# Antibody Fv variants against a DUF2442 domain-containing protein

Target, a DUF2442 domain-containing protein from Desulfobacter: MCANAITAKNRTSFVEPPITPCMPWRIQQLKVLPDYRLFVRFLDGVEGYVNMKQFLFSDRAGIFAKLRDLETFSRATLVYGAVTWPEELDLAPDAMYEQIKASGQWNLDG

Starting heavy and light chains, each numbered sequentially: VH: QVQLVQSGAEVRKPGASVKVSCKASGDTSNYYSISWVRQAPGQGLEWMGSIHLNTGHTAYAQKFQGRVTITADESTSTAYMELSSLRSEDTAIYYCARRNFFMWHFRSWGKGTLVTVSS VL: DIQMTQSPSTLSASIGDRVTITCRASEGIAYRLAWYQQKPGKAPKLLIYKSKKLESGAPSRFSGSGSGTDFTLTISSLQPDDFATYYCQQNFNPYVTFGGGTKLEIK

A model of the two together, with the target as the first chain:
């Protein structure tokens, strides 16, 4: 059963919850790479790359267009196992996990 | 604004299957999922599962694993939910809802499809 | 699965009252929580996302707060149009779960 609660329910900061084997889509490690790329490793050991350049420079970038500035892009962090930029701009990890598990990378092409 | 158009009401007998459709219209990106959420009379919202429209990858709530099949036709922007081995307890309104991979919440909902299971 | 415990299940209040509805997650979900309003015979409608951000077109009397495991929806001054059922929803992982709902009845 993967539903056991970790007693992080009184959190007042962005401290990562303890690792459990039943939440594989939480990201354990994040590295910002050149050319609008990220390396991610998930809790279950799945790892790979996120390629965001084509998406960020497309008409569909929306509020993510702010990340065209490489200084801003480089400020990516993990908040509760998800990639997050300033002003709570973040990526849902579910599609990322599935794409990386299947092919080693997720190419956001807009 | 994306609109989600669902197929019409269905009546089935116990033991049968039902398939409900949800067609997205308007401009859509490659990066969204369609979820199916049901609501029995007088009850709360119950997430059944989802599909990523561009890849076909699915996730299912444990309660429905083995009875629900969610599929999609990317060329028509249509998702389908099929529920098998129907019981009277499956009488509910079945909603589809869309989540953008970048925004995490269900901003667009279909109007719902009533499925009635009666003998 | 992340369990969402919503309270109260039913709430009666008078027009003009300040109303508070709570939602608790079984584990930390940061700010990744949404609130929906549902009126009888209608689909749910997004009201608040990312725990505290008001959806476009939603009345300013609605506000959300909380982070981690404990979240609150507040109506600063209850109006007749606010008679509805309210649901919280986590989307921290792909296995979405909803709270049990709070039916708000105008006294």
């Amino acid at each position: 059963m993967c539903a056991n609660a970790i007693t992080a329910k009184n959190r007042t900061s962005f401290v990562e919850p303890p690792i459990t084997p039943c939440m594989p889509w939480r990201i354990q490690q994040l590295k910002v790479l050149p050319d609008y790329r990220l390396f991610v490793r998930f809790l279950d050991g799945v790892e790979g790359y996120v390629n965001m350049k084509q998406f960020l420079f497309s008409d569909r970038a929306g509020i993510f267009a702010k990340l065209r500035d490489l200084e801003t892009f480089s400020r990516a962090t993990l908040v509760y196992g998800a990639v997050t930029w300033p002003e709570e701009l973040d990526l849902a990890p579910d599609a990322m996990y599935e794409q990386i598990k299947a092919s080693g990378q997720w190419n956001l092409d807009g | 604004q994306v609109q989600l158009v669902q197929s019409g009401a269905e009546v089935r007998k116990p033991g049968a299957s039902v398939k409900v459709s949800c067609k997205a219209s308007g401009d859509t990106s490659n990066y969204y999922s369609i979820s199916w959420v049901r609501q029995a009379p007088g009850q709360g919202l119950e997430w059944m599962g989802s599909i990523h429209l561009n890849t076909g990858h699915t996730a299912y709530a444990q309660k429905f694993q083995g009875r629900v099949t969610i599929t999609a036709d990317e060329s028509t922007s249509t998702a389908y939910m099929e529920l098998s081995s129907l019981r009277s307890e499956d009488t509910a309104i079945y909603y589809c809802a869309r989540r953008n991979f970048f925004m995490w919440h269900f901003r667009s909902w279909g109007k719902g499809t009533l499925v009635t299971v009666s003998s | 699965d992340i369990q969402m415990t919503q309270s109260p299940s039913t709430l009666s209040a008078s027009i003009g009252d300040r109303v508070t509805i709570t939602c608790r997650a079984s584990e930390g979900i940061a700010y990744r929580l949404a609130w929906y309003q549902q009126k009888p015979g209608k689909a749910p409608k997004l009201l608040i996302y990312k725990s505290k951000k008001l959806e476009s077109g939603a009345p300013s009397r609605f506000s959300g707060s909380g982070s981690g495991t404990d979240f609150t929806l507040t109506i600063s001054s209850l109006q007749p149009d606010d008679f509805a059922t309210y649901y919280c929803q986590q989307n921290f992982n792909p296995y979405v779960t909803f709270g049990g709902g709070t039916k708000l009845e105008i006294k």

All structures and effects here are computed, not measured, and come from comparing predicted interfaces.

## The aromatic contacts near target Asp90

Variant 1 changes heavy tyrosine 31 to asparagine, heavy tryptophan 104 to tyrosine, light phenylalanine 92 to leucine and light asparagine 93 to aspartate. Predicted affinity is essentially unchanged, and the starting design remains the reference. Heavy Asn31 loses the hydrogen bonds to the target's C-terminus, and heavy Tyr104 trades one with target Asp90 for one with the Leu91 backbone. Light Leu92 lets go of target Arg26, which instead forms a salt bridge with light Asp93. Gains and losses may cancel.

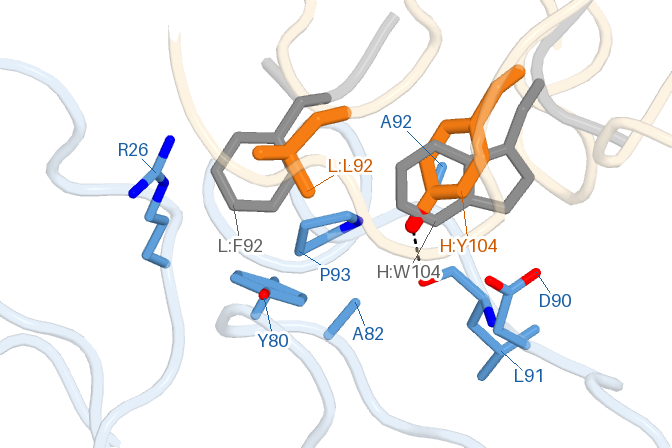
Heavy tryptophan 104 to tyrosine and light phenylalanine 92 to leucine near target Asp90 and Tyr80, with old side chains gray, new ones orange and target residues blue. In every panel, a dashed line is a polar contact in that particular model; the description keeps to bonds found in a majority of the models.

Variant 2, heavy tryptophan 104 to phenylalanine with light tyrosine 31 to phenylalanine, is a better predicted binder and becomes the reference. Both positions give up hydrogen bonds to target Asp90. Heavy Phe104 still lies against target Asp90 through Pro93, while light Phe31 adds Thr84 to its contacts with Glu88 and Asp90. Ring packing seems to matter more here than those bonds.

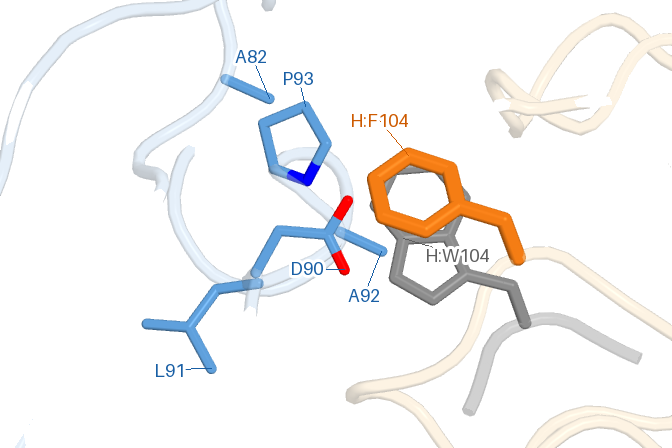
Heavy tryptophan 104 to phenylalanine beside target Asp90 through Pro93.

Variant 3 takes heavy asparagine 30 to alanine, light glycine 28 to arginine and light phenylalanine 31 to leucine. The calculation strongly disfavors it. No reliable binding pose emerges, so contacts cannot explain the result. Of the replaced residues, only light Phe31 had substantial target contact, making its ring a plausible loss.

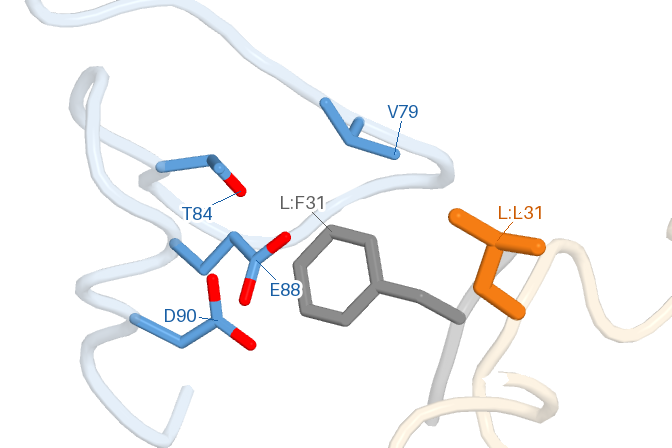
Light phenylalanine 31 to leucine near target Thr84, Glu88 and Asp90.

## The light-chain loops and target Phe55

In variant 4, light lysine 52 to arginine and light tyrosine 95 to arginine, predicted affinity decreases. Light Arg52 preserves the salt bridge to target Glu88, but light Arg95 fails to replace the tyrosine's packing against target Trp25, the likelier cost.

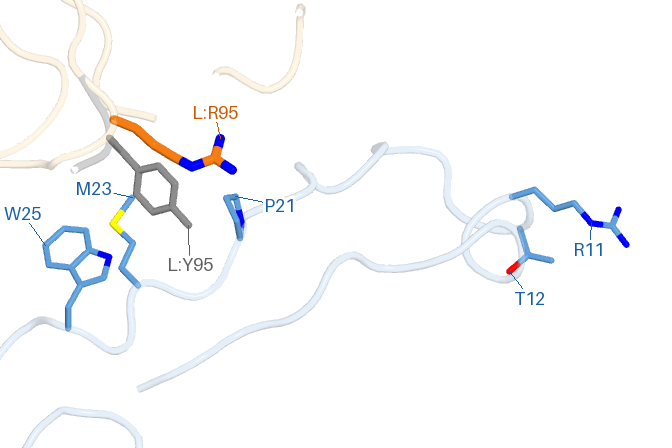
Light tyrosine 95 to arginine near target Met23 and Trp25.

Variant 5 combines heavy serine 29 to valine, heavy phenylalanine 102 to isoleucine and light phenylalanine 92 to tyrosine, and is a much poorer predicted binder. Its placement on the target is uncertain. Heavy Phe102 had nestled among target Phe55, Phe64, Leu91, Trp106 and Leu108. A shorter, branched side chain may fill that hydrophobic patch badly, though the other substitutions could contribute.

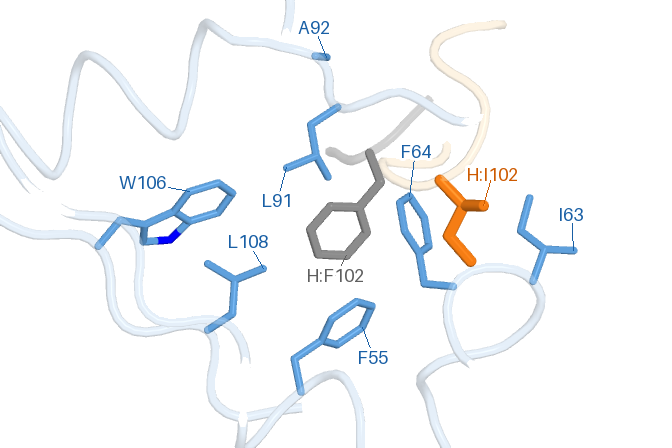
Heavy phenylalanine 102 to isoleucine, overlaid on the reference pose, near target Phe55, Phe64 and Trp106.

Variant 6 changes heavy histidine 52 to tyrosine, heavy phenylalanine 102 to tyrosine, light phenylalanine 92 to leucine and light asparagine 93 to aspartate. Predicted affinity increases, making this the reference. The pose shifts: heavy Tyr52 keeps the hydrogen bond to target Asp94 and reaches Glu98, while heavy Tyr32 newly engages Ala92 and Asp94. Light Leu92 meets target Tyr80, and light Asp93 pairs with the oppositely charged Arg26. Heavy Tyr102 retains only target Phe55 and Phe64, so the gain may arise elsewhere.

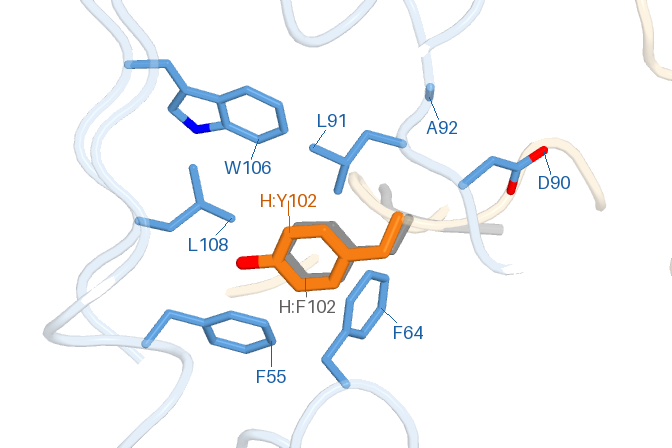
Heavy phenylalanine 102 to tyrosine beside target Phe55 and Phe64.

Variant 7, with heavy tyrosine 52 to alanine, heavy tyrosine 102 to phenylalanine and light aspartate 93 to leucine, is disfavored by the calculation. Heavy Phe102 recovers target Leu91 and Leu108 but leaves Phe64. Heavy Ala52 loses target Asp94 and Glu98, heavy Tyr32 disengages, and light Leu93 cannot form the salt bridge to target Arg26. These polar losses probably outweigh any recovered packing.

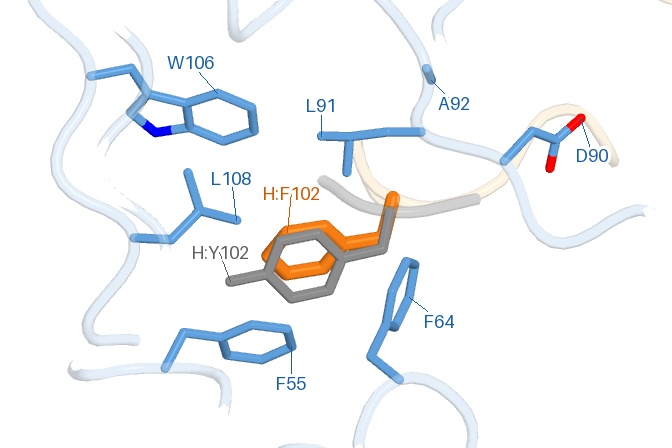
Heavy tyrosine 102 to phenylalanine near target Phe55, Leu91 and Leu108.

## The heavy CDR3 rings

Variant 8 introduces heavy phenylalanine 104 to leucine, light alanine 30 to valine and light tyrosine 95 to asparagine. Predicted affinity falls sharply. Light Val30 adds contact with target Val79, and the replaced light Tyr95 was only grazing the target. Heavy Leu104, however, keeps just Ala92 of the target's Asp90 to Pro93 stretch, suggesting that a flat ring covers this surface better.

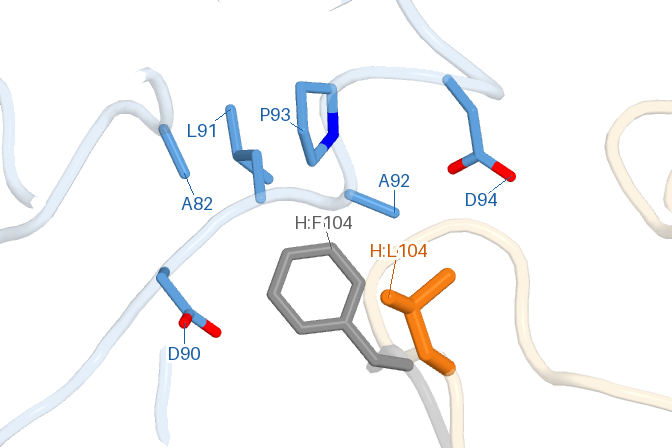
Heavy phenylalanine 104 to leucine beside target Asp90 through Pro93.

With heavy phenylalanine 101 to tryptophan, heavy tyrosine 102 to lysine and light isoleucine 29 to tyrosine, variant 9 is a far poorer predicted binder. The pose moves, and heavy Trp101 spreads over target Phe55, Leu91, Trp106 and Leu108. Heavy Lys102 loses target Phe64 and puts a charge beside Phe55, probably a poor match. Light Tyr29 finds no lasting partner, and contacts with target Glu98 and Tyr80 are lost elsewhere.

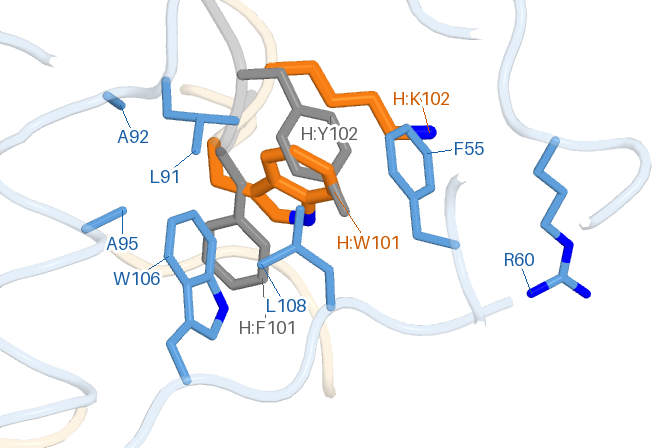
Heavy phenylalanine 101 to tryptophan and tyrosine 102 to lysine near target Phe55 and Trp106.

Variant 10, heavy phenylalanine 104 to tryptophan plus light phenylalanine 31 to lysine, is strongly disfavored by the calculation. Heavy Trp104 regains its hydrogen bond to target Asp90. Light Lys31 forms a salt bridge with target Glu88 but surrenders the ring's packing, and heavy Tyr32 disengages. As in variant 2, packing at light position 31 appears more valuable than added polar bonds.

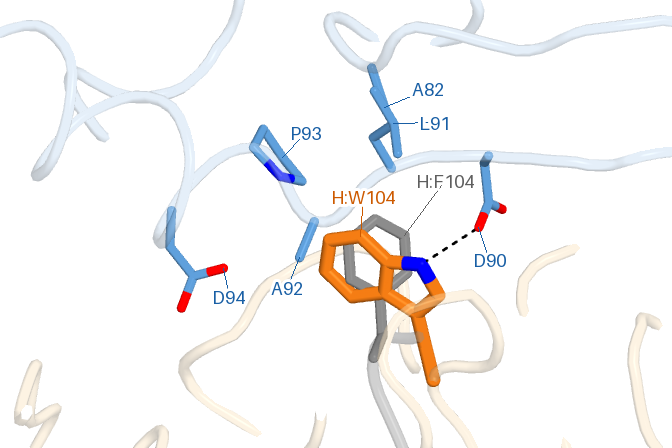
Heavy phenylalanine 104 to tryptophan beside target Asp90 through Pro93.

## Around target Trp106 and Glu88

Variant 11 changes heavy tyrosine 31 to glutamine, heavy alanine 59 to leucine and heavy phenylalanine 101 to tyrosine. It is favored by the calculation and becomes the reference. Heavy Tyr31 had drifted out of contact, whereas Gln31 hydrogen-bonds to target Trp106 and the Asn107 backbone. Heavy Tyr101 loses a backbone bond to target Ala92 but extends from Trp106 to Ala95 and Gln99, a partly polar edge that may suit its hydroxyl. Heavy Leu59 makes no stable contact, and heavy Tyr32 lets go.

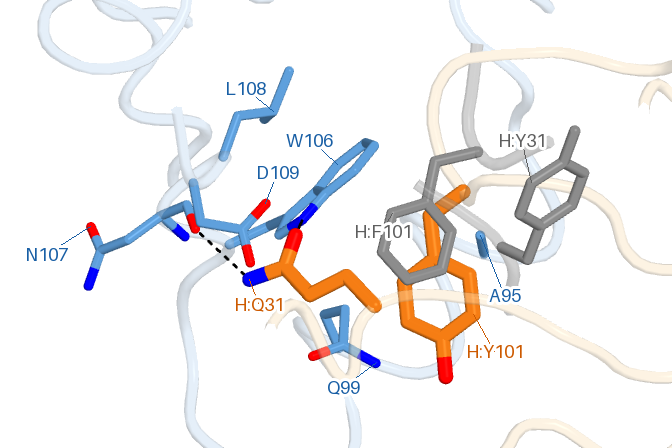
Heavy phenylalanine 101 to tyrosine and tyrosine 31 to glutamine near target Gln99, Trp106 and Asn107.

Variant 12 takes heavy arginine 99 to asparagine, heavy tyrosine 101 to leucine, heavy phenylalanine 104 to leucine and light lysine 50 to isoleucine. Predicted affinity decreases steeply. Heavy Asn99 and light Ile50 forfeit salt bridges to target Asp94 and Asp90, respectively. Heavy Leu101 misses target Gln99, and heavy Leu104 again holds only Ala92. Charge pairing and packing erode together, so no single cause stands out.

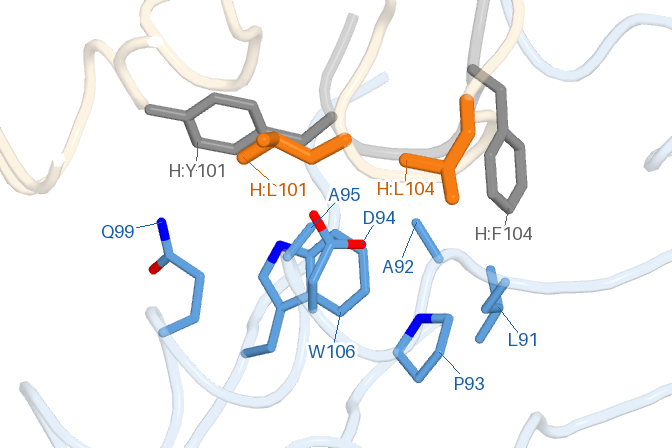
Heavy tyrosine 101 to leucine and phenylalanine 104 to leucine near target Ala92, Ala95 and Trp106.

Variant 13, heavy tyrosine 102 to tryptophan, heavy arginine 107 to glutamate and light proline 94 to glycine, is a better predicted binder and takes over as the reference. Heavy Trp102 keeps target Phe55 and Phe64 and adds Arg60 and Trp106, plausibly because the broader ring spans more of the patch. Light Gly94 gives up packing on target Trp25. Heavy position 107 has no steady contact either way, though indirect effects remain possible.

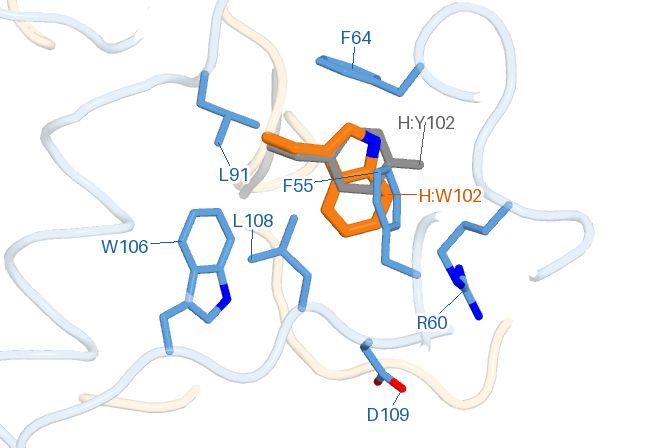
Heavy tyrosine 102 to tryptophan among target Phe55, Arg60, Phe64 and Trp106.

For variant 14, heavy leucine 59 to glycine and light lysine 52 to arginine, predicted affinity holds about level, and the reference stays. Light Arg52 pairs with target Glu88 just as lysine did. Heavy Gly59 drops a contact that leucine had acquired with target Trp25, apparently at little cost.

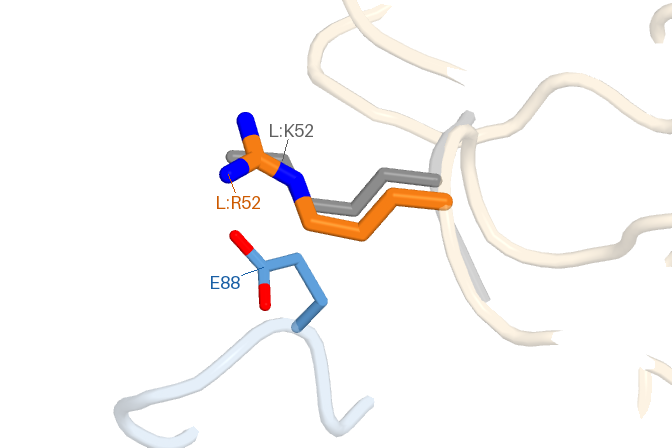
Light lysine 52 to arginine beside target Glu88.

Variant 15 changes heavy glutamine 31 to glycine, heavy arginine 99 to serine, heavy tyrosine 101 to phenylalanine and light lysine 50 to asparagine. The calculation disfavors it by a wide margin. Heavy Gly31 loses the hydrogen bonds around target Trp106, and heavy Phe101 swaps target Ala95 and Gln99 for Phe55, Leu91 and Leu108. Both salt bridges broken in variant 12 vanish again, although light Asn50 still hydrogen-bonds to target Asp90. The repetition suggests that these positive charges matter.

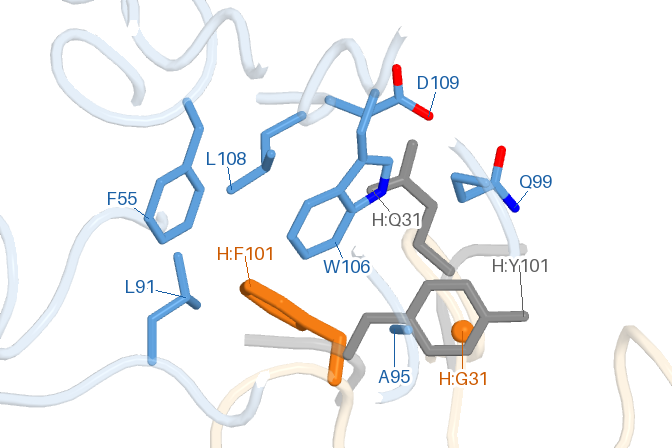
Heavy tyrosine 101 to phenylalanine and glutamine 31 to glycine near target Gln99, Trp106 and Asp109.

## The whole interface

Variant 13 is the best overall, a far better predicted binder than the start, with a confidently modelled interface. It carries forward the substitutions of variants 2, 6 and 11.

Its sequence: VH: QVQLVQSGAEVRKPGASVKVSCKASGDTSNQYSISWVRQAPGQGLEWMGSIYLNTGHTLYAQKFQGRVTITADESTSTAYMELSSLRSEDTAIYYCARRNYWMFHFESWGKGTLVTVSS VL: DIQMTQSPSTLSASIGDRVTITCRASEGIAFRLAWYQQKPGKAPKLLIYKSKKLESGAPSRFSGSGSGTDFTLTISSLQPDDFATYYCQQNLDGYVTFGGGTKLEIK

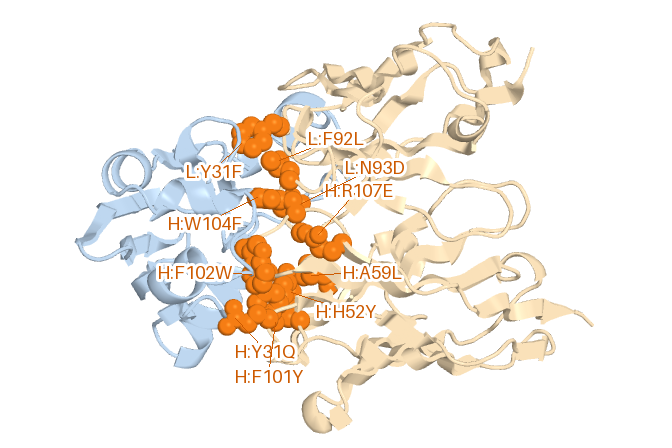
The final complex, with the target pale blue, the binder pale orange and side chains that differ from the start as orange spheres.

Substitutions always came in groups, so individual preferences are inferred. The predictions favor an aromatic heavy CDR3: Tyr101 against target Ala95, Gln99 and Trp106, Trp102 against Phe55 and Phe64, and Phe104 along Asp90 to Pro93. Light Phe31 adds a ring over target Thr84 and Glu88.

Around this core, they favor positive partners for the target's acids: heavy Arg99 for Asp94, light Arg32 and Lys50 for Asp90, and lysine or arginine at light position 52 for Glu88. Heavy Tyr52 and Gln31 supply hydrogen bonds to target Asp94 and Trp106, respectively, while light Asp93 and Tyr95 sit against target Met23 and Trp25.

The calculation argues against replacing the core rings with aliphatic side chains or lysine, and against neutralizing heavy Arg99 and light Lys50, even where a new contact appears in exchange.